# Fitting a nanobody to a Sphingomonas DUF2188 protein

The target is a DUF2188 domain-containing protein from Sphingomonas, or possibly one domain of it: MRYVIRKDGDLSMVGIHRNSFDEALATAAEMIAMRDDEKSITVEDTWESRTIDEAEIASLIAARSPDPTATAHDS

The starting binder is a 116-residue nanobody: EVQLVESGGGLVQPGRSLTLSCAASGFVGGIINYGWYRQAPGKQRELVAAIFYGYPAQADSVKGRFTISRDNAKNSIYLQMNSLRPEDTALYYCAARGVGPGSRYWGQGTQVTVSS

The two are predicted to dock like this:
């Protein structure tokens, strides 16, 4: 599987594996939603040898997501 | 600056369903994460469900039974609780988190009691 989602400080080879980037971002978002510690979440693209840190993950999710508060109207 | 008001708690029989509501008001534009926590007497408060930018998740203990959802038009967050069990008895809190440290807000809680 191409993408691996991990918590920072996890030294095991275990991570959550996803085939698509959209699924990997969704998995990361769910982990961020339920996080109860200070450990950061990363997404590794194993085909391109690239790791996307939590700051970039949050930015990508924010850019792709509708406003969670639904305050889109100016009157 | 953000106020959260929970409602919908009550006494229900095991196996029944209940929907909790959380109305958010004030400066809600910066909120990115909503969650439902619960605390039973003598236990630590635990996160049972959360939603981040529209991505919902639930704790394993309630997975398949509890669903968090959001109504953007009403600035409201819901917890649908199905197949209720006595161990779900707790004070349930709505919580919100904005962008950055110290941007956490709590409601006062709504009591859910599951008993014969």
């Amino acid at each position: 599987m191409r993408y691996v989602i991990r918590k920072d400080g996890d030294l095991s080879m275990v991570g959550i594996h996803r085939n698509s980037f959209d699924e990997a971002l969704a998995t990361a978002a769910e982990m961020i939603a339920m996080r109860d510690d200070e450990k950061s979440i990363t997404v590794e693209d194993t085909w391109e040898s690239r790791t996307i840190d939590e700051a970039e993950i949050a930015s990508l999710i924010a850019a792709r997501s509708p406003d969670p508060t639904a305050t889109a109207h100016d009157s | 600056e953000v106020q959260l008001v929970e409602s919908g708690g009550g006494l229900v029989q095991p196996g029944r369903s209940l929907t909790l509501s959380c109305a958010a008001s004030g400066f809600v534009g910066g909120i990115i994460n909503y969650g439902w926590y619960r605390q039973a007497p003598g236990k630590q408060r635990e996160l049972v469900a959360a939603i981040f930018y529209g991505y919902p998740a639930q704790a394993d203990s309630v997975k398949g039974r509890f669903t968090i959802s959001r109504d953007n038009a009403k600035n409201s967050i819901y917890l649908q609780m199905n197949s209720l069990r006595p161990e779900d008895t707790a004070l349930y809190y709505c919580a919100a988190r904005g962008v950055g440290p110290g941007s956490r807000y709590w409601g006062q809680g709504t009591q859910v009691t599951v008993s014969s």

The site comprises two helical stretches of the target, Ala26 to Met34 and Glu54 to Ala62, and a charged loop bearing Arg35, Asp36 and Glu38. The binder's CDR2 loop supplies most of the initial packing: Phe52 meets target Ala29, Ile32, Ala33 and Ile61, with Tyr53 and Tyr55 alongside. Binder Leu47 and Ala50 rest against target Met34.

All structures and binding effects here are computed predictions, not experimental findings. Numbering is sequential along each chain, with no antibody scheme. Each candidate is compared with its parent, the best design so far.

## Pro56Ala, Ala57Gly, Gln58Tyr and Ser103Asp

For this candidate, we'd expect stronger binding than the starting design's. Gly57 gives up alanine's packing on target Glu30 and Met34, binder positions 56 and 58 remain peripheral, and Asp103 finds no steady partner. The binder shifts, however, and its Arg97 gains a hydrogen bond to the backbone of target Arg35. A more flexible CDR2 may permit that movement, though no swap is isolated. All four carry forward.

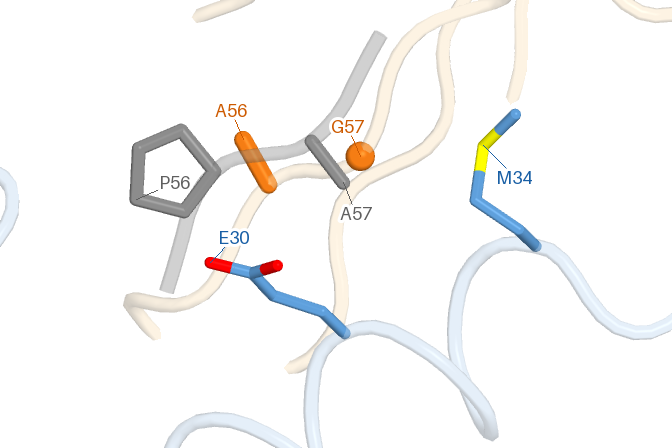
Ala57Gly and Pro56Ala are shown by target Glu30 and Met34, with old side chains gray, new ones orange and target residues blue. The close-ups each come from a single predicted structure, whose polar contacts are dashed; the text counts only contacts that most of the models share.

## Ile31Asp, Tyr53Phe and Ala56Pro

With these swaps, predicted affinity worsens sharply. The parent's Tyr53 lies against target Ile61 and Ala62, while its Ile31 has no steady contact. The candidate cannot be placed reliably, so the lost hydroxyl, added charge and restored proline all remain possible causes. The parent stays.

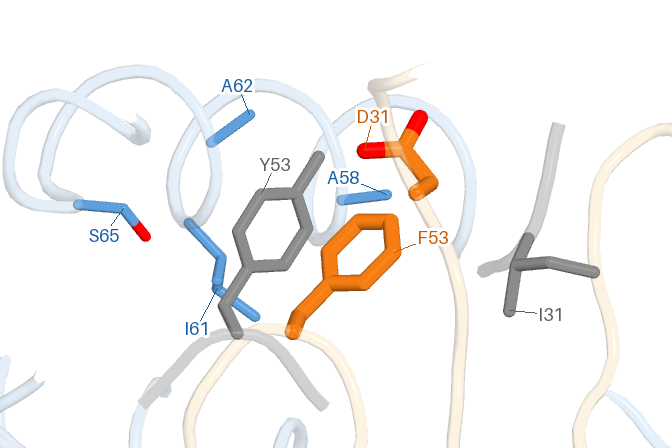
Tyr53Phe and Ile31Asp are overlaid on the parent's pose, with target Ile61 and Ala62.

## Ile51Val, Gly54Tyr and Ala56Asn

According to the structural model, this set decreases binding. Tyr54 reaches target Ser65 and Pro66, but binder positions 51 and 56 lose their faint contacts. In the shifted pose, binder Arg97 leans on target Arg35 without the backbone hydrogen bond. The added packing apparently fails to repay those losses, and the swaps are dropped.

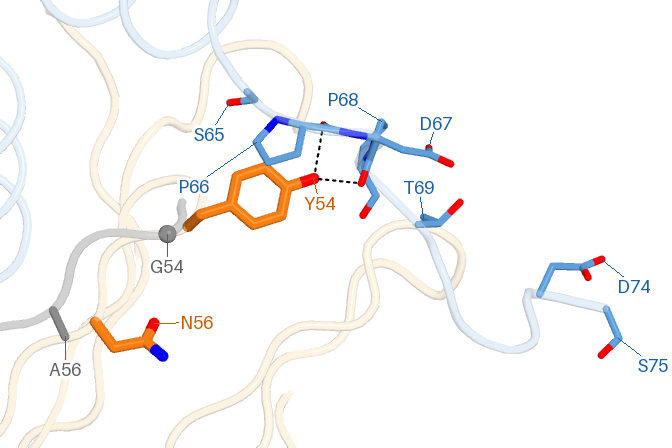
Gly54Tyr and Ala56Asn appear with target Ser65 through Thr69.

## Asn33Ser, Ile51Phe, Tyr53Asp and Gly54Glu

From what the model says, this combination likely diminishes binding greatly. The parent's Asn33 hydrogen-bonds to the backbone of target Ala33. Serine may be too short to do so, and Asp53 would bring charge to nonpolar target Ile61, but no dependable pose supports either idea. The parent stands.

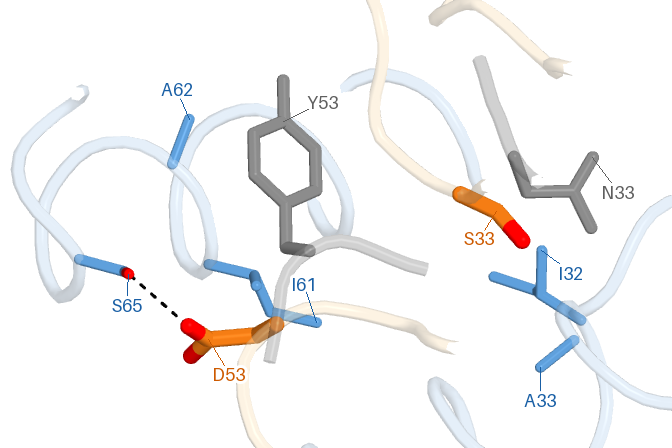
Tyr53Asp and Asn33Ser appear with target Ile32, Ala33, Ile61 and Ala62.

## Tyr53Met, Gly54His, Tyr55Met and Arg104Tyr

Here we'd expect binding far weaker than the parent's. Binder Tyr55 normally spans target Ala26, Ala29 and Ile61, whereas binder Arg104 only grazes the charged loop. Alanines leave a shallow surface that suits a flat ring, so removing both CDR2 tyrosines at 53 and 55 may be costly. The new contacts are uncertain, and nothing carries forward.

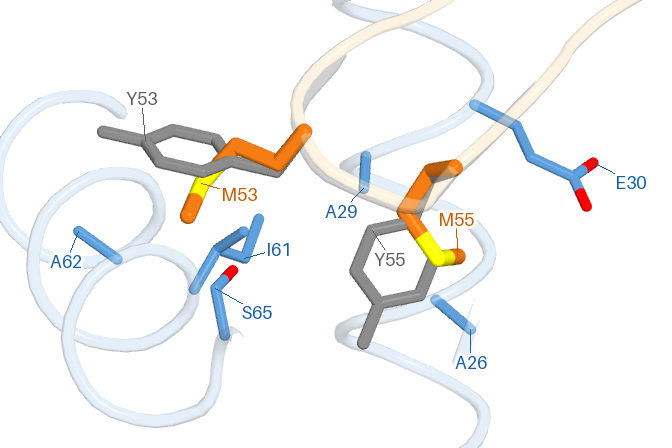
Tyr53Met and Tyr55Met are overlaid on the parent's pose, with target Ala26, Ala29, Ile61 and Ala62.

## Tyr53Ile, Ala56Pro and Tyr58Ala

Predicted affinity falls with these swaps. In the parent, positions 56 and 58 merely brush target Glu30 and Met34, respectively. Isoleucine branches near the backbone and may cover target Ile61 and Ala62 less well than tyrosine, while proline may constrain the loop. No clear pose emerges, and the parent remains.

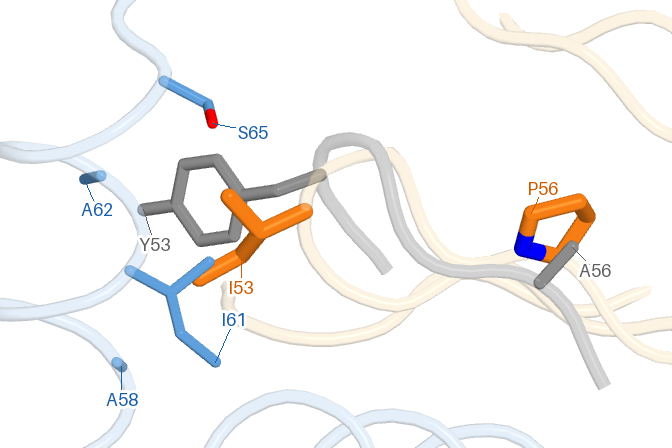
Tyr53Ile and Ala56Pro appear with target Ala58, Ile61, Ala62 and Ser65.

## Ile51Glu, Gly54Thr, Tyr55Lys and Ala59Gln

In the model, this set greatly decreases binding. The candidate's placement is unresolved, but lysine seems a poor substitute for the ring covering target Ala26 and Ala29. Binder Ile51 hardly contacts the target, so any harm from glutamate there could be indirect, through the loop's own packing. The set is discarded.

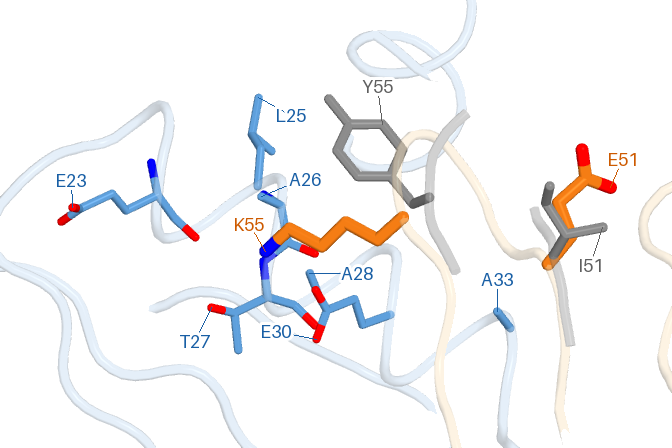
Tyr55Lys and Ile51Glu are overlaid on the parent's pose, with target Ala26, Glu30 and Ala33.

## Ile51Val, Phe52Trp, Ala56Tyr and Tyr58Phe

These swaps likely diminish binding, the model suggests. Trp52 meets the same target residues as phenylalanine: Ala29, Ile32, Ala33, Ala58 and Ile61. The other new side chains make only glancing contact. The pose moves, and binder Asn33 loses its hydrogen bond to target Ala33. Extra bulk may displace the binder for little return, and the parent is kept.

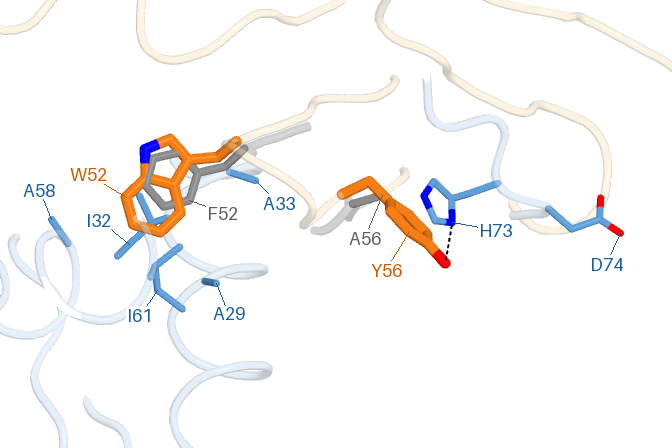
Phe52Trp and Ala56Tyr appear with target Ala29, Ile32, Ala33, Ile61 and Asp74.

## Tyr53Leu, Tyr55Met, Ala56Tyr and Tyr58Trp

For this candidate, we'd expect much weaker binding. Rings disappear from positions that cover target Ala26, Ala29, Ile61 and Ala62, while aromatic bulk grows at the margin. Without a trustworthy pose, we can only infer that where a ring sits matters more than overall hydrophobicity. The parent stays.

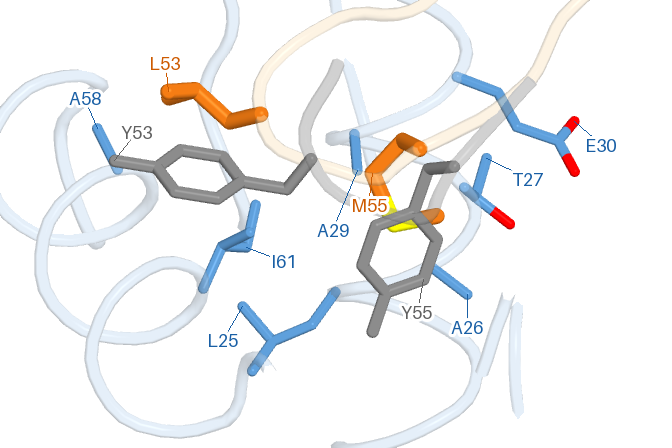
Tyr55Met and Tyr53Leu are overlaid on the parent's pose, with target Ala26, Ala29 and Ile61.

## Tyr53Asp, Gly54Arg, Tyr55Leu and Arg104Gln

Computed affinity drops steeply with this combination. Aspartate would be costly to bury against target Ile61 and Ala62, and leucine lacks the broad face that binder Tyr55 offers target Ala26 and Ala29. Both explanations are tentative because the candidate has no settled pose. None of the swaps is kept.

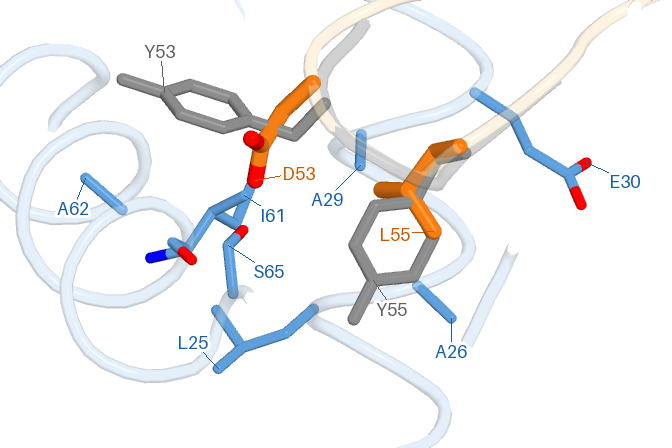
Tyr55Leu and Tyr53Asp are overlaid on the parent's pose, with target Ala26, Ala29, Ile61 and Ala62.

## Asn33Val, Tyr53Ile and Ala56Pro

According to the model, these swaps decrease binding severely. Valine's side chain cannot replace asparagine's hydrogen bond to target Ala33, which may compound any cost of the Ile53 and Pro56 pairing seen earlier. The new contacts cannot be assigned with confidence, and the parent stands.

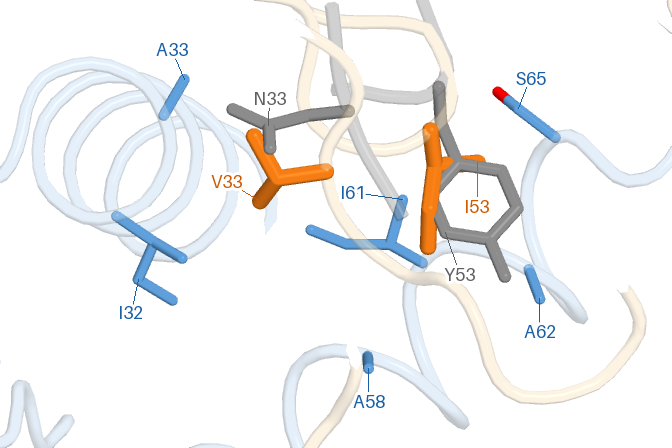
Tyr53Ile and Asn33Val appear with target Ile32, Ala33, Ile61 and Ala62.

## Asn33Ile, Tyr53Leu and Val99Leu

The model indicates that this trio likely weakens binding greatly. It removes both the side chain that bonds to target Ala33 and the ring on target Ile61 and Ala62, while binder Val99 has no steady contact to lose. With no reliable pose, the blame cannot be divided. The parent remains.

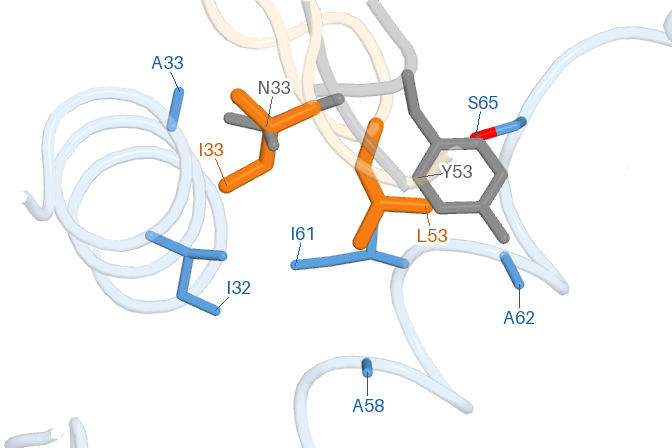
Tyr53Leu and Asn33Ile are overlaid on the parent's pose, with target Ile32, Ala33, Ile61 and Ala62.

## Ile31Thr, Asn33Ile and Pro101Lys

For this candidate, we'd expect stronger binding than the parent's. Binder position 33 trades its hydrogen bond for nonpolar packing on target Ile32 and Ala33. Lys101 lies against the oppositely charged target Glu38, and Thr31 has no steady contact.

As the pose shifts, binder Arg97 gains hydrogen bonds to the backbone of target Ile32 and Ala33, and the backbone of binder Val99 bonds to target Arg35. Binder Ala50 loses its packing on target Met34. Since Asn33Ile also occurs in the previous candidate, that loss probably depends on its companions. All three swaps enter the new parent.

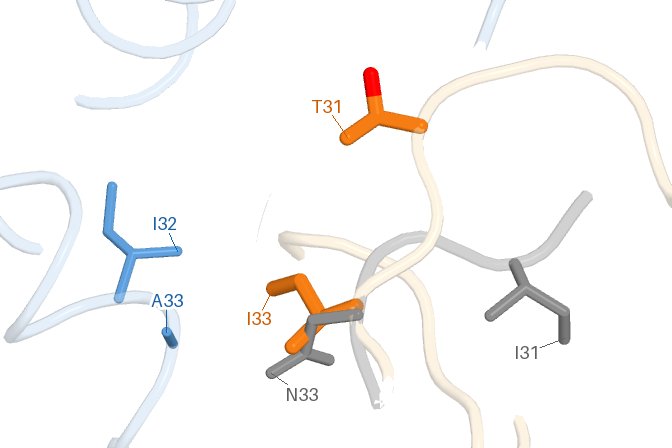
Asn33Ile and Ile31Thr appear with target Ile32 and Ala33.

## Gly29Ser, Val99Leu and Gly100Leu

Predicted affinity improves with these swaps. Where glycine only skims the surface, Leu100 packs against target Arg35, Ser40 and Glu54, plausibly using the carbon portions of those polar side chains. In the adjusted pose, Leu99 keeps the backbone bond to target Arg35 and moves its packing from target Glu54 to Ala58. Ser29 makes no steady contact, so CDR3 is the likelier source of the gain. All three carry forward.

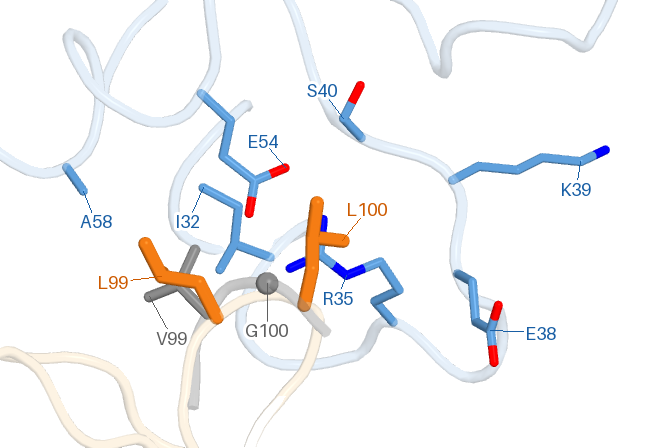
Val99Leu and Gly100Leu appear with target Arg35, Ser40, Glu54 and Ala58.

## Gly30Pro, Ile32Asp, Tyr53Met and Gly102Ser

According to the structural model, this set increases binding. Met53 retains target Ile61 and Ala62 and exchanges target Ser65 for Ala58, perhaps because a flexible, unbranched chain can follow the helix. Ser102 adds packing on target Glu38, while binder Pro30 and Asp32 find no steady partners.

The pose shifts again: binder Leu99 moves from target Ala58 to Glu54, and binder Arg97 loses its bond to target Ala33. Unlike the earlier Met53 candidate, this one keeps Gly54, Tyr55 and Arg104 and has a different parent, so context probably matters. It becomes the parent.

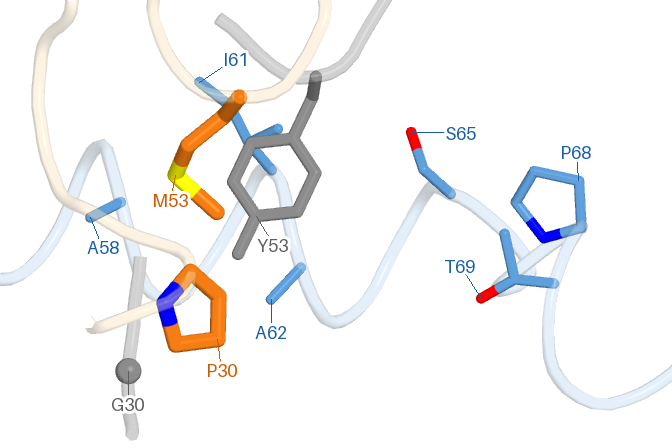
Tyr53Met and Gly30Pro appear with target Ala58, Ile61, Ala62 and Ser65.

## Ile33Val, Met53Ile and Ala56Pro

From what the model says, these swaps likely diminish binding greatly. Val33 no longer reaches target Ile32, and Ile53 loses target Ala58, although binder Phe52 picks up that contact. Pro56 grazes target Glu30 just as alanine does. Shorter reach and a stiffer loop may both contribute, but such modest contact changes only partly explain so large a loss. The parent is kept.

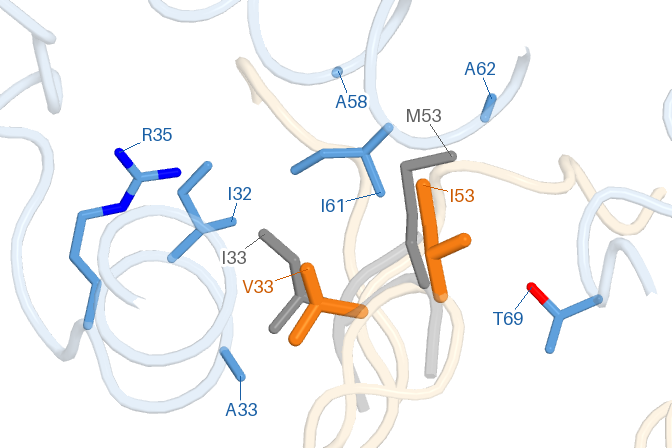
Met53Ile and Ile33Val appear with target Ile32, Ala33, Ala58, Ile61 and Ala62.

## Tyr55Leu, Ala59Asp, Leu99Gly and Arg104Tyr

Here we'd expect far weaker binding than the parent's. The swaps remove the ring over target Ala26, Ala29 and Ile61 and the side chain against target Glu54, and they introduce charge near target Met34. Lost packing is a reasonable explanation, though the pose is uncertain. Nothing carries forward.

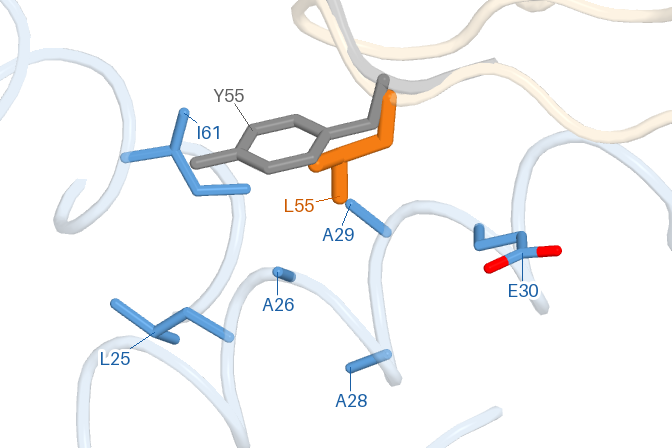
Tyr55Leu is overlaid on the parent's pose, with target Ala26, Ala29 and Ile61.

## Ile33Leu, Gly57Arg, Tyr58Asn and Arg104Asn

Modelled affinity worsens sharply with this combination. Leucine changes the shape presented to target Ile32 and Ala33, and arginine may crowd the space that binder Gly57 leaves by target Glu30 and Met34. The other two positions make only light contact in the parent. No dependable pose separates these effects, and the parent stays.

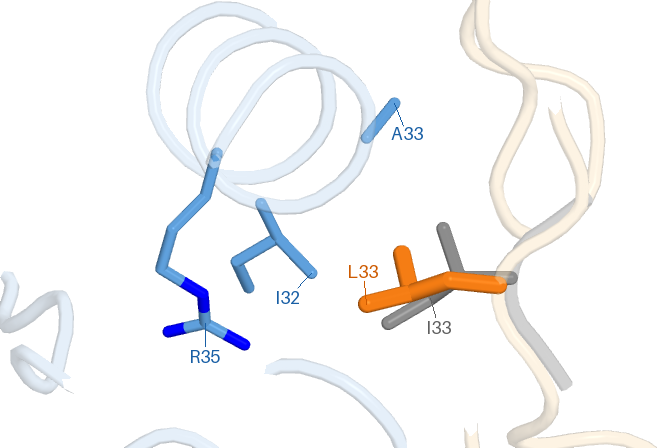
Ile33Leu is overlaid on the parent's pose, with target Ile32, Ala33 and Arg35.

## The resulting design

The best design overall is the candidate that adds Gly30Pro, Ile32Asp, Tyr53Met and Gly102Ser: EVQLVESGGGLVQPGRSLTLSCAASGFVSPTDIYGWYRQAPGKQRELVAAIFMGYAGYADSVKGRFTISRDNAKNSIYLQMNSLRPEDTALYYCAARGLLKSDRYWGQGTQVTVSS

It inherits Gly29Ser, Ile31Thr and Asn33Ile in CDR1; Pro56Ala, Ala57Gly and Gln58Tyr in CDR2; and Val99Leu, Gly100Leu, Pro101Lys and Ser103Asp in CDR3. It is predicted to bind far better than the start, with moderate confidence in the modelled interface.

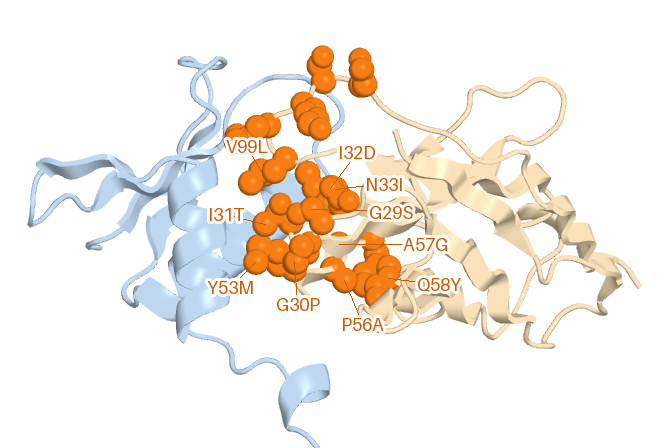
The final complex shows the target in pale blue, the binder in pale orange and side chains that differ from the start as orange spheres.

## What this target wants from a binder

The predictions favor closely fitted nonpolar side chains across the target's helices. Binder Phe52 covers target Ala29, Ile32 and Ala33, and binder Tyr55 lays a ring over target Ala26, Ala29 and Ile61. Isoleucine at binder position 33 reaches target Ile32 and Ala33, methionine at 53 follows target Ala58, Ile61 and Ala62, and binder Leu47 and Ala50 cover target Met34.

In CDR3, they favor Arg97 bonding to the backbone of target Ile32, despite the like charge of nearby target Arg35. They also favor side chains that reach the polar edge, such as Leu99 on target Glu54 and Ser102 on target Glu38.

The predictions disfavor candidates that replace binder Tyr55, enlarge Phe52, put aspartate, leucine or isoleucine at 53, shorten Ile33 or restore Pro56. Those altering binder Ile51, Gly54 or Arg104 also fare poorly. Because every swap arrives with others, these preferences describe combinations and do not establish any single residue's effect.